Biochemist: What stands out at this site is a phenylalanine on a helix of the target, the biliverdin-producing heme oxygenase from Fonsibacter. Several side chains of our 63-residue helical minibinder gather around it. Here are the two chains, the target possibly being one domain of the protein.

Target sequence: MTFFDRLTKETDADRKRFFNRKIVSTVLKEGASKKLYVQYLEQAYHHVRYTCPLLKHAIAKINEKHNPIVHVFEEYVEEETGHEEWILNDIAFMGGDKEKVRQGNGDYPVRSMISYMYNTIDTVSPQSLLGMVFVLEGTSVNIATESAEAIAKSLNINTKKGFSYLLSHGKLDISHLDFYKNLVNTIQDKTIQDQIIDTAKMIYYLWGNMFDEIYNKYHQLKEAA

Starting binder: QRPLTKNEQKIELFRQIMVVYKAKRKAEKELDALGGDDEALKAEIARLQAIYDELTRQANALN

Structural biologist: That residue is target Phe179. Binder Phe14, Met18 and Tyr21 on helix 1 lie against it, and Tyr52 on helix 2 hydrogen-bonds to its backbone. Nearby, target Glu75, Glu78 and Glu79 make an acidic patch. Everything we discuss, structures and binding outcomes alike, is computed by a prediction model, not measured.

Biochemist: Take binder Tyr21, which hydrogen-bonds to target His176 and lies against Phe179. If we make tyrosine 21 to isoleucine, do we lose predicted affinity?

Structural biologist: Yes, predicted affinity falls a long way, and the starting design stays the parent. The model doesn't settle on a pose for this variant, so its new contacts can't be read. Isoleucine has no hydroxyl and no ring, so it probably can't replace what tyrosine offers His176 and Phe179.

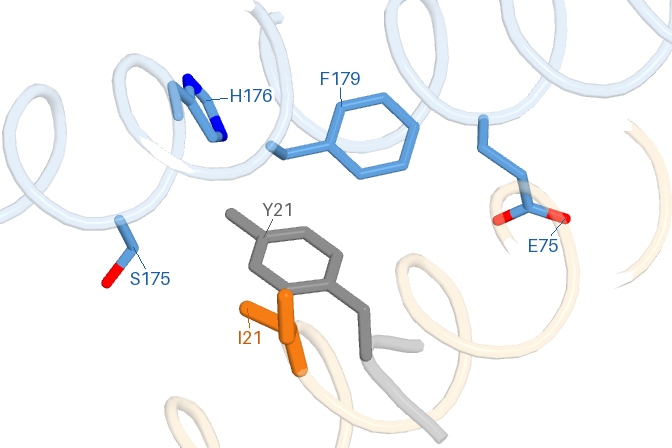
Tyrosine 21 to isoleucine, with the old side chain gray, the new one orange, and target Glu75, Ser175, His176 and Phe179 blue. Throughout, dashed lines are the polar contacts of just the one model drawn; the text goes by what most predictions agree on, which may be fewer bonds.

Biochemist: Next, two substitutions on helix 1: lysine 10 to phenylalanine and isoleucine 17 to leucine. Lys10 only grazes target Asn185, Thr186 and Gln188, while Ile17 rests on Asn182. Does predicted binding go down?

Structural biologist: Yes, it goes down, and the parent is kept. Phe10 does reach target Pro68, Asn182, Leu183 and Thr186, but the whole pose shifts. Binder Asn7 gives up its hydrogen bond to Gln188, Ile11 moves from Thr186 to His66 and Pro68, and Leu17 has no lasting contact. Perhaps the bulky new ring displaces the helix, though the pair can't be separated.

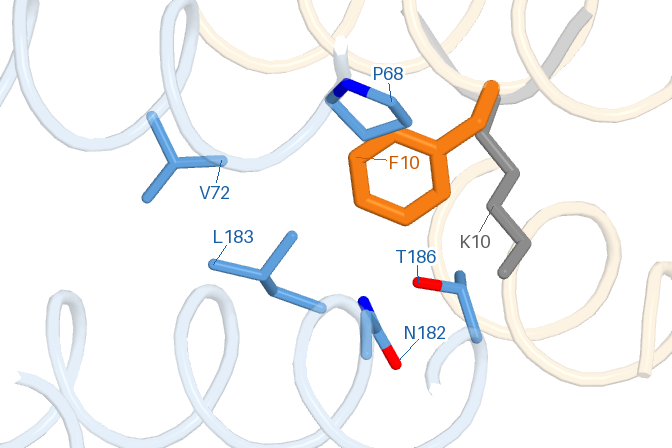
Lysine 10 to phenylalanine, with the old binder laid onto the new pose and target Pro68, Val72, Asn182, Leu183 and Thr186 drawn.

Biochemist: Another pair, then: methionine 18 to leucine with lysine 29 to glycine. Met18 sits against target His71 and Phe179, and Lys29 forms a salt bridge with Glu79. Does this leave predicted binding unchanged?

Structural biologist: No, predicted binding goes down, so neither substitution is carried forward. Leu18 keeps both of methionine's contacts, whereas Gly29 touches nothing. The lost charge pairing with Glu79 is the likelier cause, but this design alone doesn't prove it.

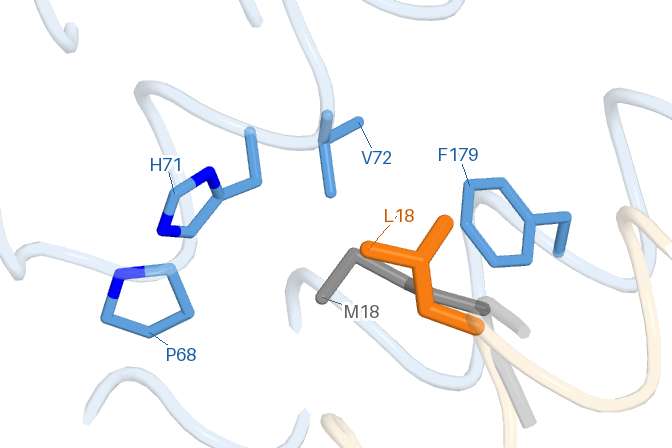
Methionine 18 to leucine, beside target Pro68, His71, Val72 and Phe179.

Biochemist: Binder Phe14 is surrounded by target Pro68, Val72, Phe179, Asn182 and Leu183. If we make phenylalanine 14 to tyrosine, do we lose predicted affinity?

Structural biologist: Yes, the predicted loss is large, and the parent stands. The model gives no reliable pose, so we can't see where the tyrosine goes. The addition is a single hydroxyl, which may be too big or too polar for this mostly greasy pocket.

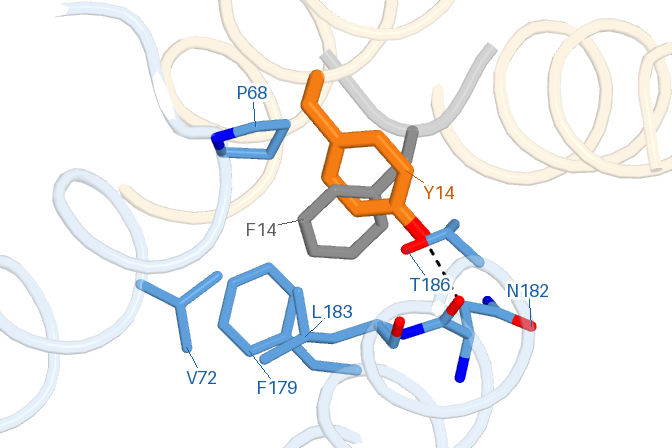
Phenylalanine 14 to tyrosine, with target Pro68, Val72, Phe179, Asn182, Leu183 and Thr186 drawn.

Biochemist: Over on helix 2, binder Thr56 hydrogen-bonds to target Asn182. After threonine 56 to leucine, does predicted binding go down?

Structural biologist: Yes, it goes down, and threonine stays in the parent. Again the pose is too uncertain to read contacts from. Leucine is larger and can't make the hydrogen bond; crowding is one possible reason, but this design can't tell size from polarity.

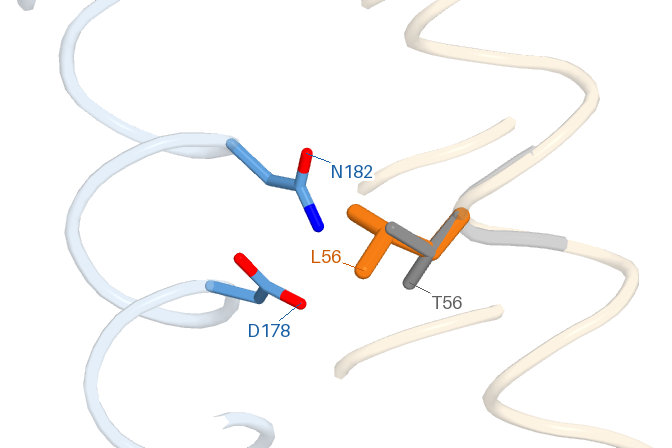
Threonine 56 to leucine, with the variant laid onto the earlier design's pose and target Asp178 and Asn182 drawn.

Biochemist: Binder Arg25 pairs with target Glu79 in a salt bridge. Does arginine 25 to alanine leave predicted binding unchanged?

Structural biologist: No, predicted binding goes down, and Arg25 remains in the parent. Ala25 reaches nothing on the target. Binder Lys24 also loses its hydrogen bond to Ser175, and Lys29 its salt bridge with Glu79. Alanine is short and uncharged, so it probably leaves the acidic patch unanswered.

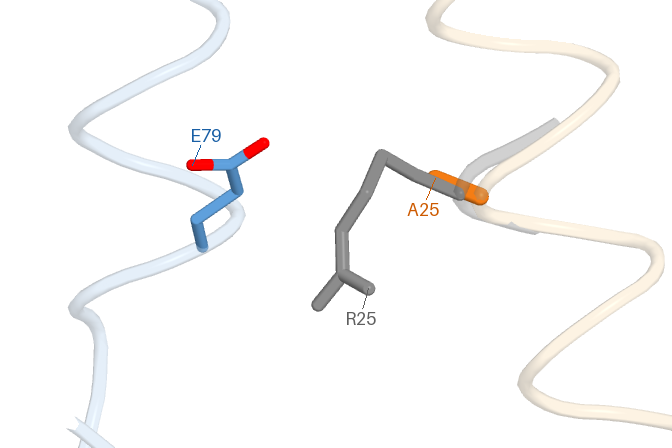
Arginine 25 to alanine, facing target Glu79.

Biochemist: Binder Tyr52 hydrogen-bonds to the backbone of target Ser175 and Phe179, and lies against Ser175 and Asp178. If we make tyrosine 52 to threonine, do we lose predicted affinity?

Structural biologist: Yes, predicted affinity falls, and the parent keeps its tyrosine. Thr52 has only a faint contact with Asn182. Binder Thr56 now leans on Asn182, but contacts from Asn7 to Gln188, Ile11 to Thr186 and Asn63 to Thr2 disappear. Threonine is probably too small to cover what the tyrosine covered.

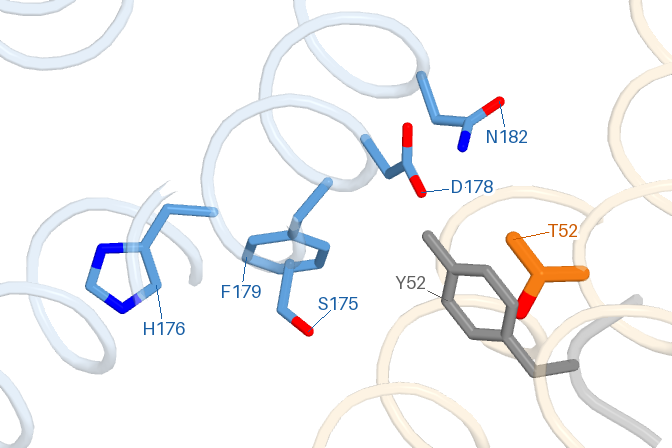
Tyrosine 52 to threonine, with target Ser175, His176, Asp178, Phe179 and Asn182 drawn.

Biochemist: Binder Arg15, on helix 1, makes only a glancing contact with target His66. After arginine 15 to phenylalanine, does predicted binding go down?

Structural biologist: No, it goes up instead, and by a large margin. This design becomes the new parent, with Phe15 carried forward. The ring settles against target His66, Pro68 and His71. A flat, greasy side chain likely suits this proline and these two histidines better than a charged one that hardly engages them.

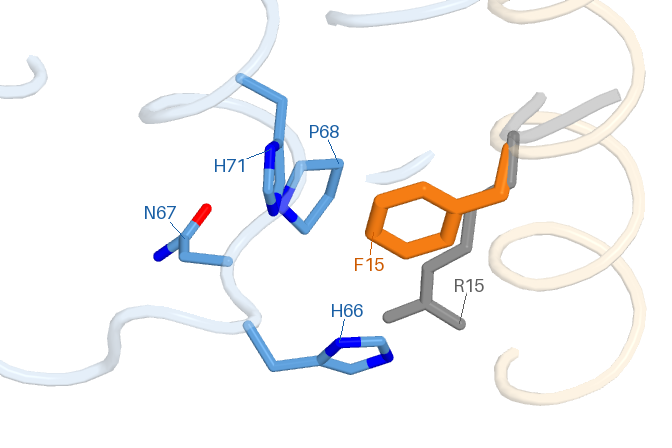
Arginine 15 to phenylalanine, beside target His66, Asn67, Pro68 and His71.

Biochemist: With Phe15 in place, back to Thr56 and its hydrogen bond to target Asn182. Does threonine 56 to alanine leave predicted binding unchanged?

Structural biologist: No, predicted binding goes up, and Ala56 joins Phe15 in the parent. The contacts don't explain the gain: the hydrogen bond is gone, and alanine only brushes Asn182. Since the larger leucine is predicted to hurt here, a small residue may simply fit better.

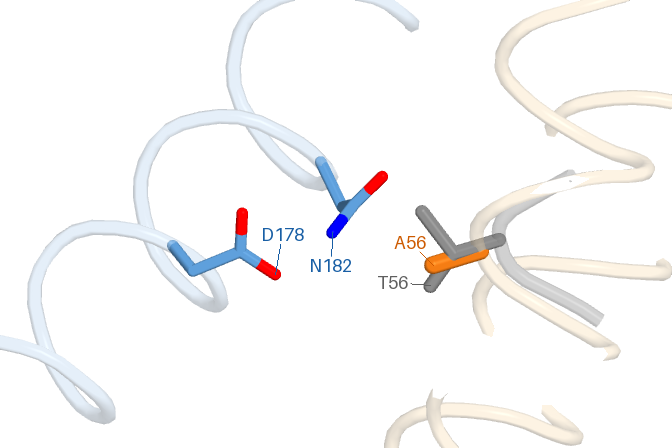
Threonine 56 to alanine, near target Asp178 and Asn182.

Biochemist: One turn further along helix 2, binder Asn60 has no lasting contact with the target. If we make asparagine 60 to glutamate, do we lose predicted affinity?

Structural biologist: No, predicted affinity is about the same, and the parent doesn't change. Glu60 also touches nothing. Binder Asn7 loses its hydrogen bond to Gln188, with no clear effect on the outcome. The position probably lies too far from the target for the new charge to matter much.

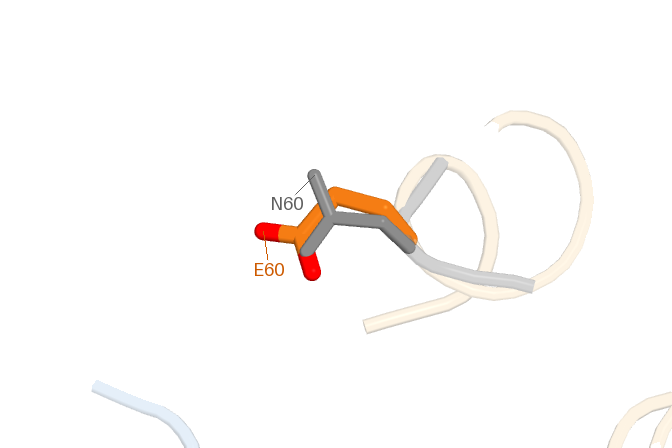
Asparagine 60 to glutamate, with no target residue close enough to be drawn.

Biochemist: Binder Arg2, in the loop at the start of the chain, is also free of the target. After arginine 2 to lysine, does predicted binding go down?

Structural biologist: No, it stays about level, and Arg2 stays in the parent. Lys2 makes no contact either. The positive charge is kept and nothing on the target is near, so little change is expected.

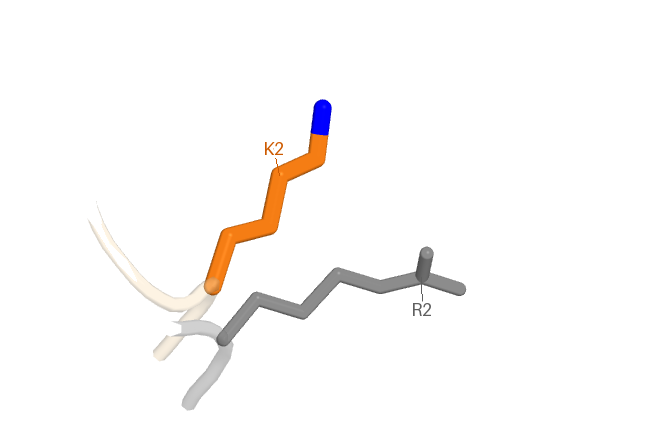
Arginine 2 to lysine, with no target residue close enough to be drawn.

Biochemist: Now methionine 18 to leucine again, this time with alanine 59 to glutamine. Met18 lies against target His71 and Phe179, and Ala59 just grazes Asn182. Does the pair leave predicted binding unchanged?

Structural biologist: No, predicted binding goes up, and both substitutions enter the parent. Leu18 repeats methionine's contacts. Gln59 hydrogen-bonds to both the side chain and the backbone of Asn182 and lies against it, while binder Tyr52 lets go of Asp178. The polar glutamine probably accounts for much of the gain, but the two aren't tested apart.

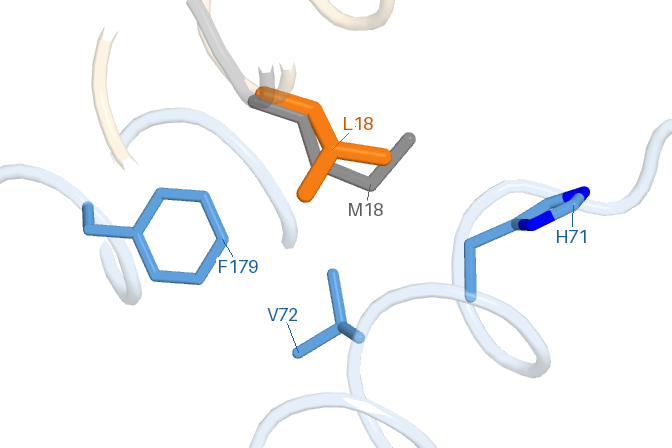
Methionine 18 to leucine, with target His71, Val72 and Phe179 drawn.

Biochemist: In this parent, binder Lys24 has a salt bridge with target Asp173 and a hydrogen bond to Ser175. Tyr52 hydrogen-bonds to Asn182 and to the backbone of Phe179. If we make lysine 24 to glutamate and tyrosine 52 to phenylalanine, do we lose predicted affinity?

Structural biologist: Yes, predicted affinity falls, and the parent is kept. Glu24 finds no partner. Phe52 lies against Asp178 and Phe179 without tyrosine's hydrogen bonds, and Gln59 loses its bond to the Asn182 side chain. Losing polar and charged partners is a likely reason, though we can't say which substitution costs more.

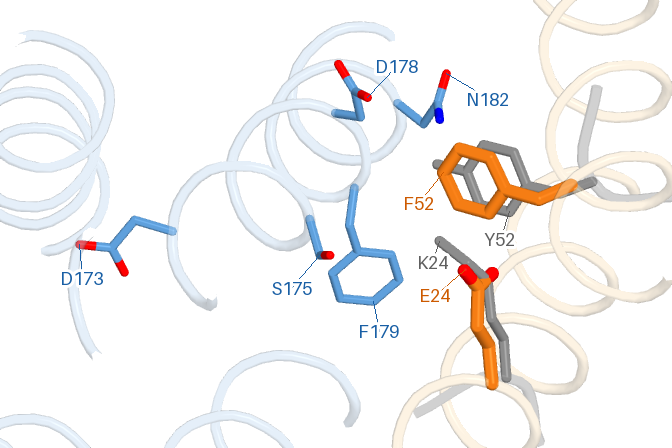
Tyrosine 52 to phenylalanine and lysine 24 to glutamate, with target Asp173, Ser175, Asp178, Phe179 and Asn182 drawn.

Biochemist: Let's return to the core with phenylalanine 14 to tryptophan and tyrosine 21 to phenylalanine. Phe14 now touches target Thr186 as well as its earlier neighbors, and Tyr21 still holds His176 and Phe179. Does predicted binding go down?

Structural biologist: Yes, it goes down a long way, and the parent stands. Yet the contacts look rich: Trp14 adds His71 while leaving Thr186, Phe21 lies against Glu75, Ser175, His176 and Phe179, and binder Lys22 pairs with Glu75 and Glu78. Against that, Tyr21's hydrogen bond to His176 is gone, as are Lys24's to Ser175 and Gln59's to the Asn182 side chain. Tryptophan may be too large, but this pair can't show it.

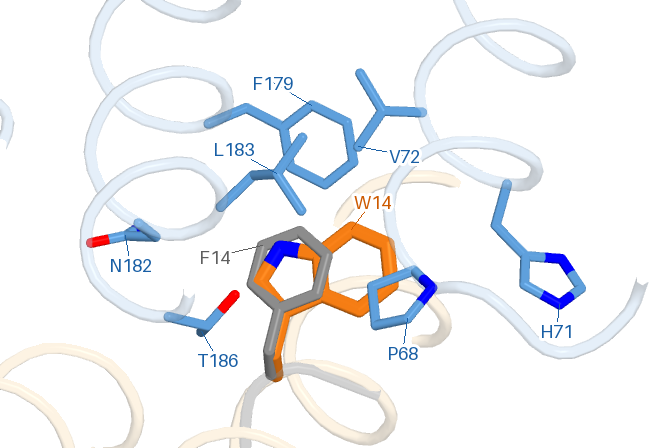
Phenylalanine 14 to tryptophan, with target Pro68, His71, Val72, Phe179, Asn182, Leu183 and Thr186 drawn.

Biochemist: Then test it alone, with Tyr21 kept and the same contacts around Phe14. Does phenylalanine 14 to tryptophan leave predicted binding unchanged?

Structural biologist: No, predicted binding again drops a long way, and Phe14 stays in the parent. Trp14 keeps every neighbor except Thr186, but Gln59 loses both hydrogen bonds to Asn182. So tryptophan is enough for a large predicted loss, probably through its size, and the effect of phenylalanine at 21 remains unknown.

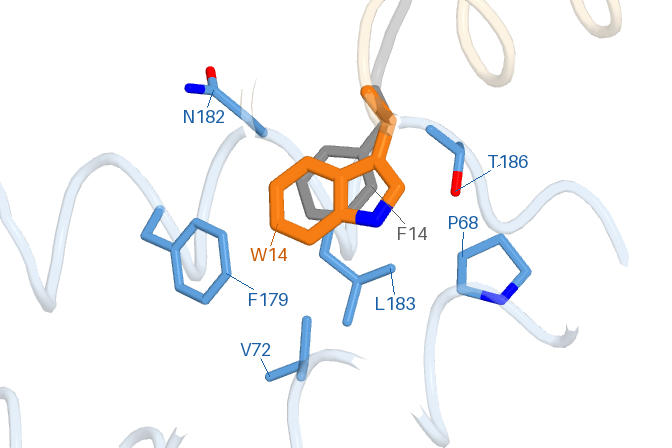
Phenylalanine 14 to tryptophan alone, with target Pro68, Val72, Phe179, Asn182, Leu183 and Thr186 drawn.

Biochemist: Binder Arg25 still bridges to target Glu79. If we make arginine 25 to aspartate, do we lose predicted affinity?

Structural biologist: Yes, predicted affinity falls, and arginine is kept. Asp25 sits close to target Glu75 and Glu79, negative facing negative, and that repulsion probably adds to the loss of the salt bridge.

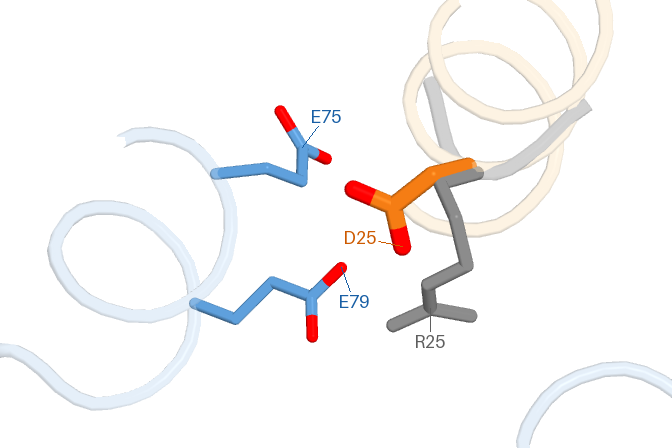
Arginine 25 to aspartate, near target Glu75 and Glu79.

Biochemist: Binder Asn60 now has a faint contact with target Asn182. After asparagine 60 to serine, does predicted binding go down?

Structural biologist: No, it stays about level, and the parent is unchanged. Ser60 loses that faint contact, while binder Ile11 gains one with Pro68. Asn60 was contributing little, so a small polar replacement probably costs little.

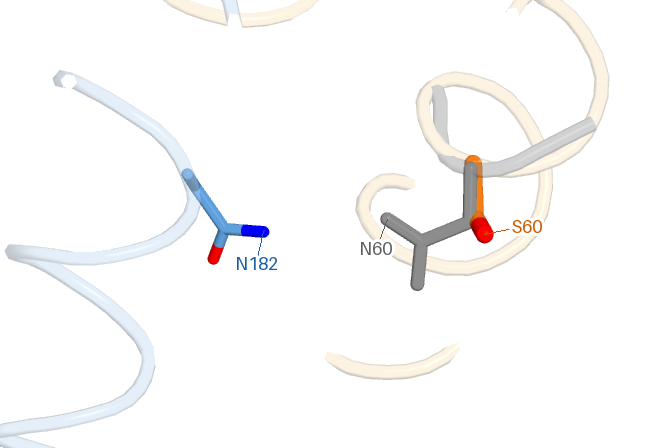
Asparagine 60 to serine, near target Asn182.

Biochemist: So which design comes out best overall?

Structural biologist: The parent we have just been using, with phenylalanine 15, leucine 18, alanine 56 and glutamine 59. It is predicted to bind far better than the start, with a confidently modelled interface. Whether it really binds is unknown.

Best design: QRPLTKNEQKIELFFQILVVYKAKRKAEKELDALGGDDEALKAEIARLQAIYDELARQQNALN

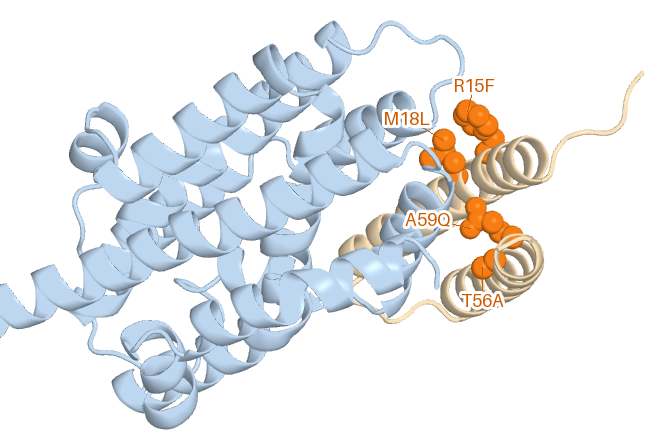
The whole final complex, with the target pale blue, the binder pale orange, and the side chains that differ from the start shown as orange spheres.

Biochemist: What does this target want from a binder, then?

Structural biologist: The predictions favor a greasy stripe on helix 1. Position 14 wants phenylalanine exactly, since both tyrosine and tryptophan are predicted to cost a lot. Position 15 wants an aromatic ring against Pro68 and His71. Leucine at 18 keeps methionine's contacts, though it was never tested alone. Position 21 favors tyrosine over isoleucine; phenylalanine there is unresolved.

Biochemist: And the charged and polar positions?

Structural biologist: Facing the glutamates, position 25 wants arginine: alanine and aspartate both lose predicted affinity. Lysines at 24 and 29 look useful beside Asp173 and Glu79, but each was changed only together with another residue. On helix 2, keep tyrosine at 52, a small alanine at 56, and probably glutamine at 59 for Asn182. Avoid extra bulk at 14 and 56, and negative charge facing the acidic patch. Positions 2 and 60 tolerate the changes tried, so they matter least here.